# Editing a minibinder against a plasmid stabilization system protein

The target is a plasmid stabilization system protein from Verrucomicrobiota.

Target sequence: MKRPAIFHPEAEEEFLAAVAYYAERSPSAAERFDAEIRRLVAQIETMPRRHGPWRHGTRRARARRFPFIVIFVERPTALRIMAVAHIKQHPDYWQERLA

Starting binder sequence: NIKEEIAREIARKYSQEEIIKAAKETAEEGKKEIRRLKKEGSEEAKIGIEITKELLRFARETLLLNIKIKKEEAQ

Predicted complex (target, then binder):
Amino acid sequence: MKRPAIFHPEAEEEFLAAVAYYAERSPSAAERFDAEIRRLVAQIETMPRRHGPWRHGTRRARARRFPFIVIFVERPTALRIMAVAHIKQHPDYWQERLA
Amino acid sequence: NIKEEIAREIARKYSQEEIIKAAKETAEEGKKEIRRLKKEGSEEAKIGIEITKELLRFARETLLLNIKIKKEEAQ
């Protein structure tokens, strides 16, 4: 049985904030960004180990055409989405969410 | 479902600018609320964080639906 992707609350906030950012500038960009993140989450659910290792035992999935990565960790019952992170953010800023 | 029906009604009723503003405010307030509740650490706070997560998701879904509806109305 496929394990669901479950967003950390702060990752959900980041997702919303980014969609709103793009929507303010270009509604169509917001649609494409949302679709791309959802595409990555689906890939994480089906093939989590296809995505390269990242820091602190996590993996990262890189968005096409957007400067964002989805940081996640594999757990026995779920794929935990730890961050929807802009590539210019400090690489460890989300680390405490692992606790 | 009822949640989707509510989101569609909100998405039709409000302008794109209004929905974007609401989404930005929800993201900012949600960030502050999660931070506050994490410091509290109680079982009640954990429930509040999950409610906040669901509100954040609902706001994002509503924004995307507003964009879709307004695009369809312009065609």
């Amino acid at each position: 049985m496929k394990r669901p992707a479950i967003f950390h609350p702060e990752a959900e906030e980041e997702f919303l904030a980014a969609v709103a950012y793009y929507a303010e500038r270009s509604p169509s960009a917001a649609e494409r960004f949302d679709a791309e993140i959802r595409r990555l989450v689906a890939q994480i659910e089906t093939m989590p180990r296809r995505h390269g290792p990242w820091r602190h035992g996590t993996r990262r999935a890189r968005a096409r055409r957007f400067p964002f990565i989805v940081i996640f960790v594999e757990r026995p019952t779920a794929l935990r989405i730890m961050a929807v992170a802009h590539i210019k953010q400090h690489p460890d800023y989300w680390q405490e969410r692992l606790a | 479902n009822i949640k989707e029906e509510i989101a569609r009604e909100i998405a039709r009723k409000y302008s794109q600018e209004e929905i974007i503003k609401a989404a930005k405010e929800t993201a900012e307030e949600g960030k502050k609320e999660i931070r506050r509740l994490k410091k509290e650490g109680s079982e009640e706070a954990k429930i509040g964080i999950e409610i906040t997560k669901e509100l954040l998701r609902f706001a994002r879904e509503t924004l995307l639906l507003n964009i879709k509806i307004k695009k369809e109305e312009a065609q």

All structures here are computed, and every verdict comes from a predicted interface score, with no affinity measured.

## Around the target's V19 and A23

The first variant changes I to T at binder position 67, and is far inferior by the score to the starting design, our reference (the best design so far). I67, on the binder's third helix, rests against the target's P27 and E31. With threonine, no reliable binding pose emerges. The smaller, more polar side chain probably covers the proline ring less well.

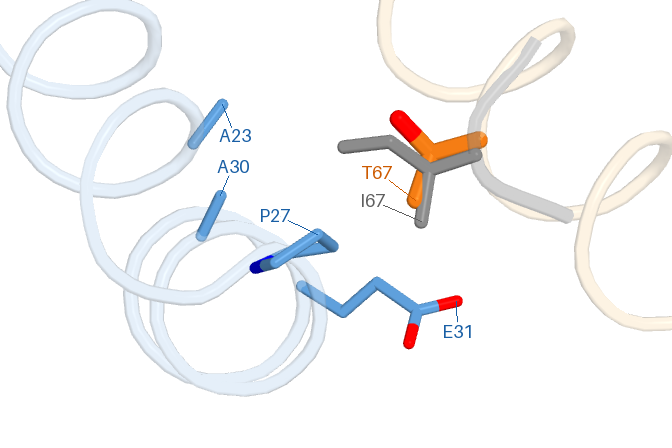
I to T at position 67, overlaid on the reference pose near target A23, P27, A30 and E31, with the old side chain gray, the new one orange and target residues blue. These views use one predicted model apiece and draw its polar contacts as dashes; the text goes by what most predictions agree on, which may be fewer bonds.

Changing L to F at position 63 also gives a far inferior score. L63, one helical turn earlier, lies against the target's V19, A20 and A23, while the phenylalanine variant cannot be placed with confidence. Such short target side chains let a helix approach closely, and may leave too little room for a rigid ring.

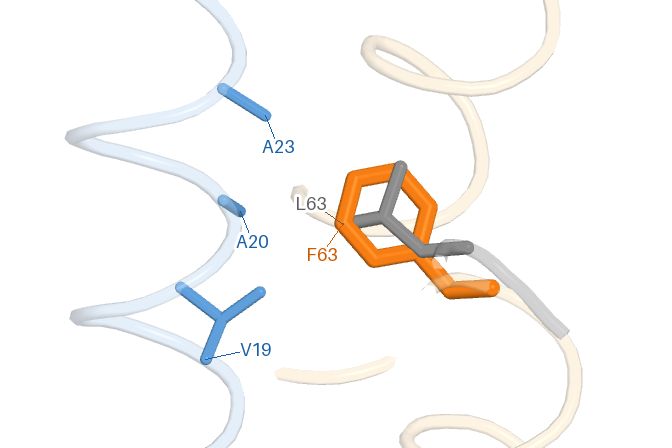
L to F at position 63, overlaid on the reference pose beside target V19, A20 and A23.

Next comes I to N at position 20, on the second helix. By the score, it falls far below the reference. I20 touches the target's A23 and E24, but with asparagine the arrangement of the complex becomes uncertain. A polar amide is likely a poor partner for alanine's methyl group and the carbon stem of glutamate.

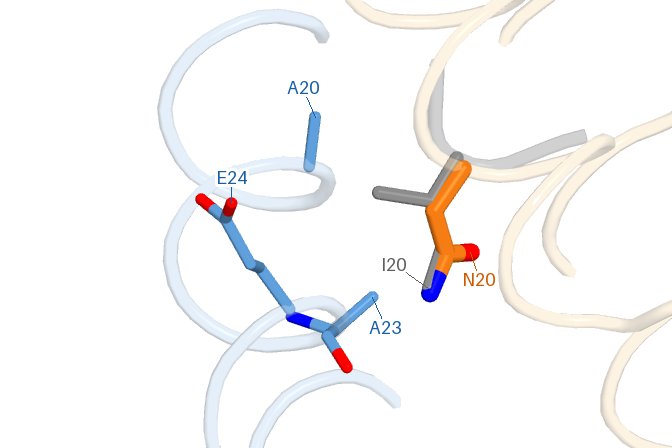
I to N at position 20, overlaid on the reference pose near target A20, A23 and E24.

The variant with L to H at position 64 is inferior by a wide margin. On the third helix, L64 meets the target's V19, E31 and D34; histidine yields no dependable pose. Acidic neighbors might seem to invite a polar residue, but leucine's nonpolar shape appears to suit this spot better.

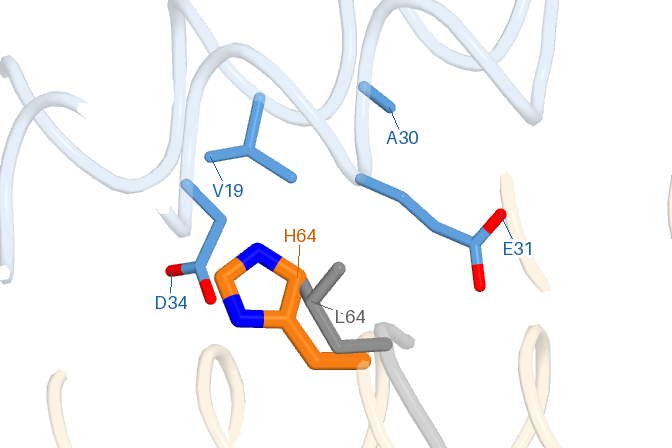
L to H at position 64, overlaid on the reference pose among target V19, A30, E31 and D34.

With R to P at position 60, the score is again far inferior. R60 forms salt bridges with the target's E12 and D34 and lies along F15, L16 and V19. The proline variant has no trustworthy pose. Proline removes both charge and reach, and it also disrupts helical hydrogen bonding, so we cannot separate lost contacts from damage to the third helix.

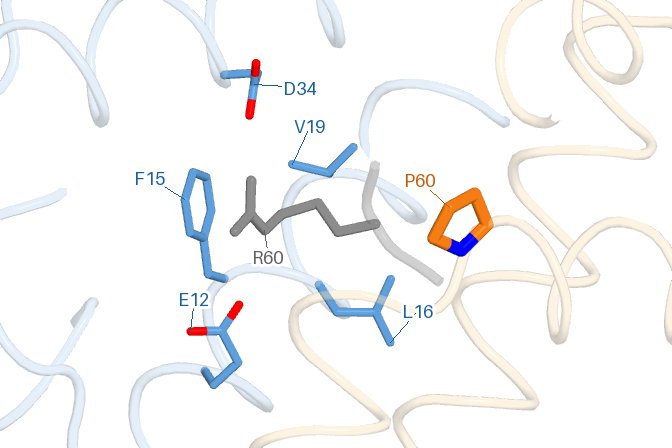
R to P at position 60, overlaid on the reference pose near target E12, F15, L16, V19 and D34.

Replacing L with I at position 63 is superior by the score, and this variant becomes the reference. Isoleucine keeps the target's V19 and A20 but no longer reaches A23. Elsewhere, binder L56 gains contact with target L16 and binder R57 forms a salt bridge with target E12, while binder K24 loses its packing against target E24. Branching closer to the backbone may let the helix settle a little differently.

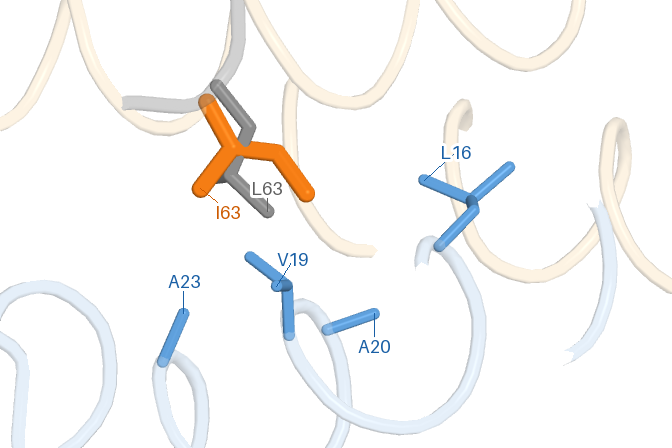
L to I at position 63, beside target L16, V19, A20 and A23.

## The third helix, on and off the contact face

An edit of F to L at position 58 proves superior by the score and is carried forward. Neither residue has a consistent contact with the target. Binder A27 loses touch with target A17, and the salt bridge from binder R57 to target E12 disappears, so that bridge looks dispensable. These losses do not explain the gain, which might arise within the binder's own fold.

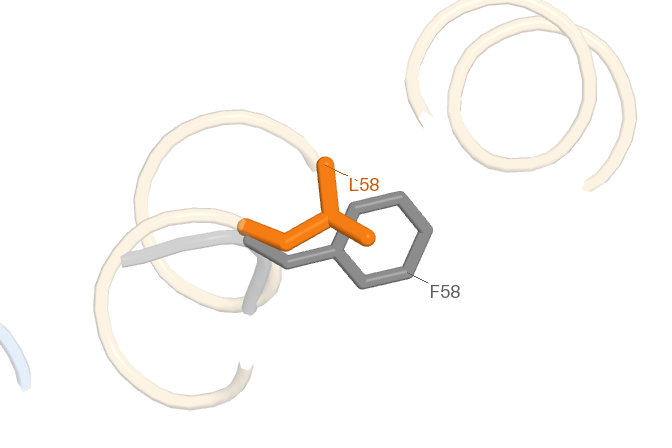
F to L at position 58, with no target residue close enough to draw.

The next variant, I to E at position 47, is also superior by the score and takes over as the reference. This position makes no lasting target contact before or after, and binder K53 and R57 both stop packing against target E12. Glutamate might suit a solvent-facing site better than isoleucine, but the contacts offer no explanation.

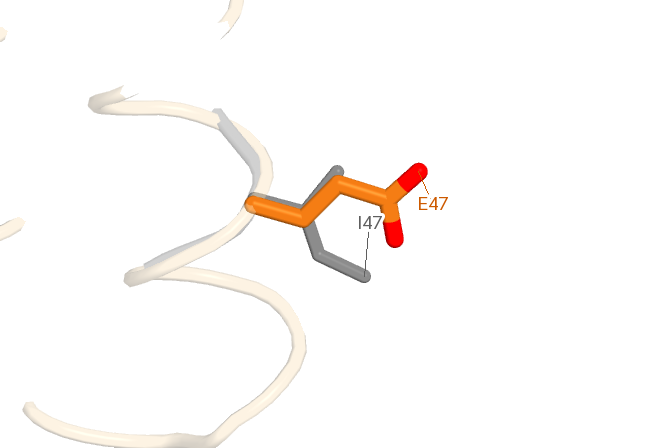
I to E at position 47, with no target residue close enough to draw.

Changing K to M at position 53 leaves the score about level, so the reference stays. K53 hydrogen-bonds to the backbone of the target's F7 and leans on P9. Methionine cannot donate that bond, but packs against both residues, while binder R57 regains its packing and salt bridge with target E12. The new contacts may offset the lost bond.

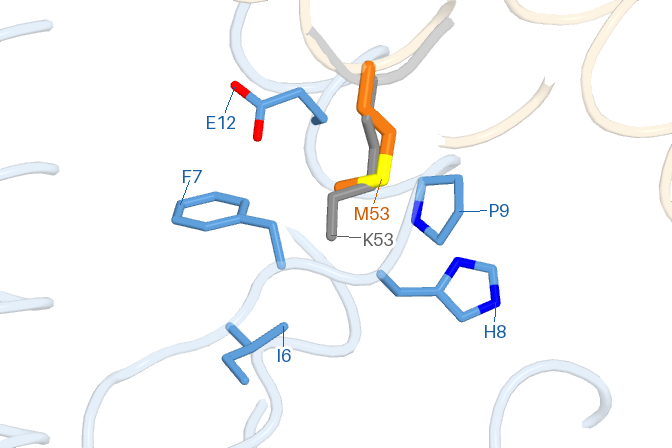
K to M at position 53, near target I6, F7, H8, P9 and E12.

Going back from I to L at position 63 scores about the same as the reference, which keeps isoleucine. Leucine reaches target A23 again, alongside V19 and A20. Binder K24 packs against target E24 and binder K53 against target F7 and E12, but binder L56 loses target L16. With positions 47 and 58 changed, isoleucine's earlier advantage is no longer evident: an edit's value can depend on the surrounding sequence.

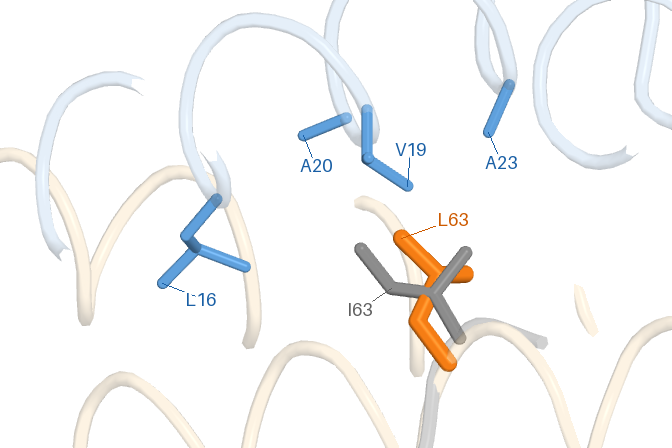
I to L at position 63, beside target L16, V19, A20 and A23.

## The binder's first helix

For K to M at position 3, the score is essentially unchanged, and the edit is set aside. Neither side chain engages the target steadily. Binder K53 and R57 resume packing against target E12, contacts that come and go between variants without tracking the outcome.

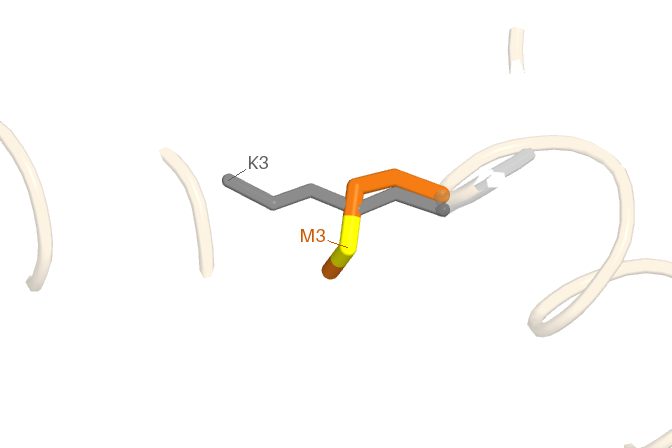
K to M at position 3, with no target residue close enough to draw.

Swapping R for K at position 12 likewise ties with the reference and is not kept. Both residues are positively charged and neither holds a target contact, so the interface probably has little to respond to.

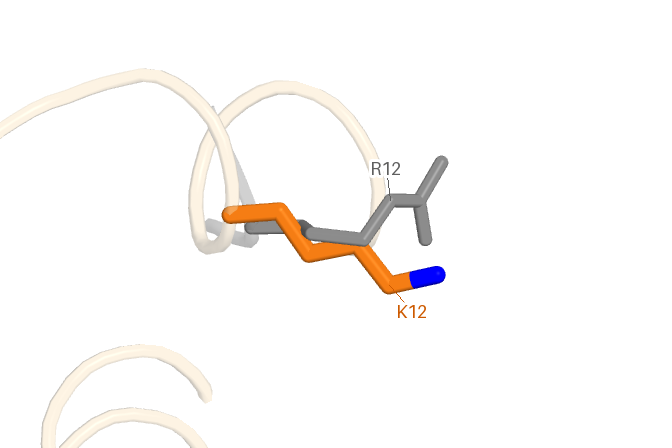
R to K at position 12, with no target residue close enough to draw.

## The two ends of the interface and a nearby loop

The variant carrying L to A at position 64 is far inferior by the score. In the current reference, L64 packs against the target's E31 and D34; with alanine, no convincing pose is found. A lone methyl group probably cannot span the gap. Taken with the histidine result, this suggests that the site needs both bulk and nonpolar character.

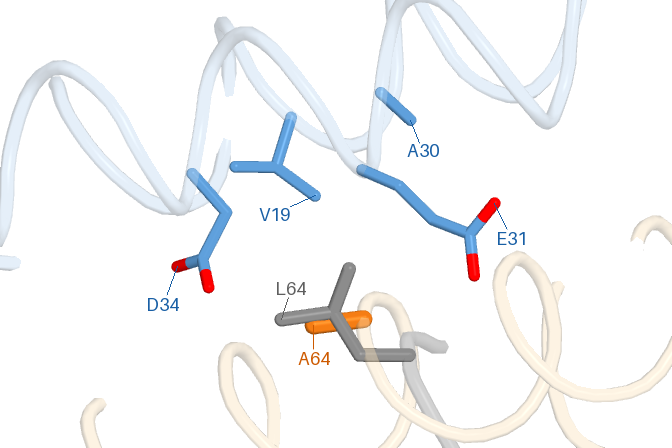
L to A at position 64, overlaid on the reference pose among target V19, A30, E31 and D34.

S to P at position 15 makes no appreciable difference to the score, and the reference stands. Neither residue keeps contact with the target, though binder L64 picks up target V19. This proline sits in the loop before the second helix, where its constrained backbone is presumably easier to accommodate than at position 60.

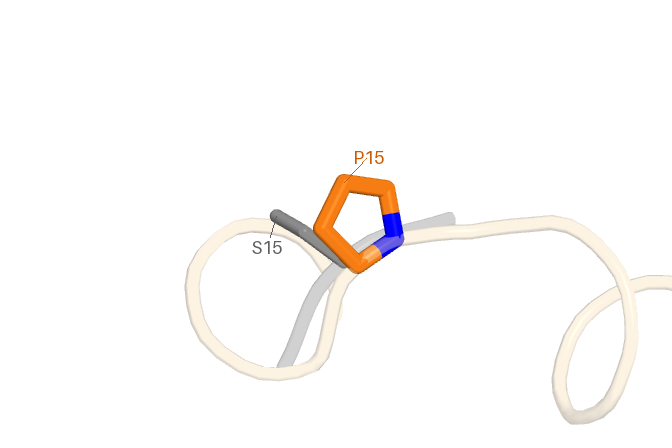
S to P at position 15, with no target residue close enough to draw.

Changing I to E at position 34, on the second helix, produces a far inferior score. I34 packs against the target's P9. Glutamate instead hydrogen-bonds to target H8 and presses against target E10, bringing two negative charges together. Binder K38 loses its salt bridge to that E10, and binder T26 loses target L16. Repulsion and lost packing plausibly outweigh the hydrogen bond and the other gains, binder R57 with target E12 and binder L64 with target V19.

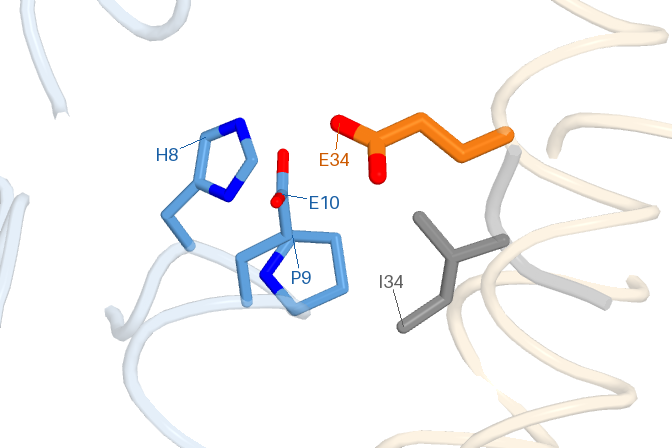
I to E at position 34, beside target H8, P9 and E10.

With L to I at position 64, the score is comparable, and leucine is retained. Isoleucine keeps the contact with target D34 but gives up E31. Matching leucine's size and nonpolar character appears to matter more than reproducing each contact.

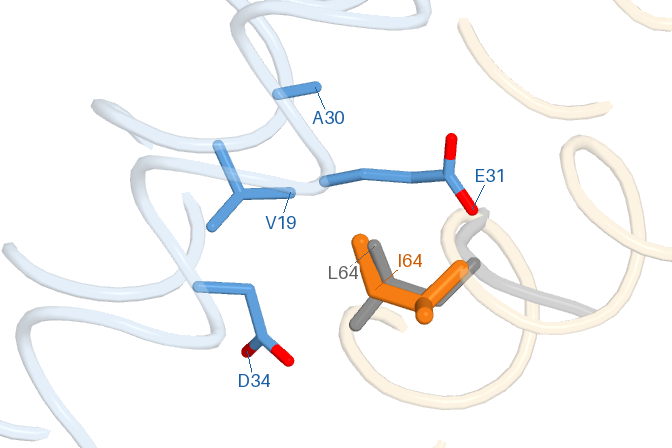
L to I at position 64, among target V19, A30, E31 and D34.

## The interface as a whole

The best design carries three edits: L to I at position 63, F to L at position 58 and I to E at position 47. It is far superior to the start by the score, and its interface is predicted with confidence.

Final binder sequence: NIKEEIAREIARKYSQEEIIKAAKETAEEGKKEIRRLKKEGSEEAKEGIEITKELLRLARETILLNIKIKKEEAQ

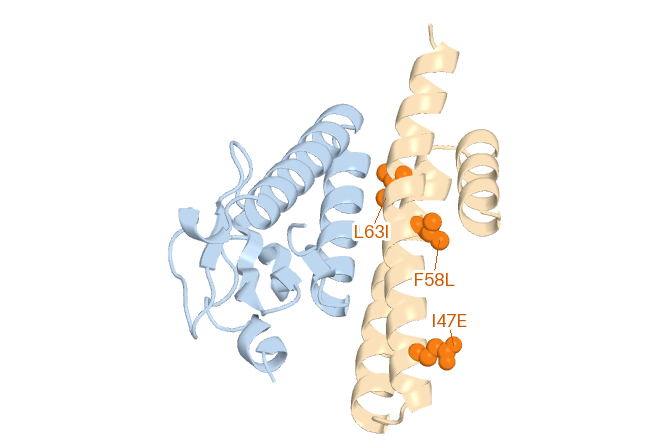
The final complex, with the target pale blue, the binder pale orange and side chains that differ from the start as orange spheres.

The predictions favor a binder whose second and third helices cover the target's helical face with medium-sized aliphatic side chains. That means isoleucine or leucine at position 63 against target V19 and A20, and at position 64 against target D34. It also means isoleucine at position 20 against target A23 and E24, at 34 against target P9, and at 67 against target P27 and E31.

Positive residues complement the target's acids. Binder R60 bridges target E12 and D34 while covering F15, L16 and V19, although only proline is tested in its place. Binder K24, K38 and K71 pair with target E24, E10 and E31, respectively, but their importance is untested. Position 53 accepts lysine or methionine. Away from the contact face, leucine at 58 and glutamate at 47 are favored.

The predictions argue against polar replacements at binder positions 20, 64 and 67, a bulky ring at 63, alanine at 64, proline at 60, and a negative charge at 34 beside the target's E10.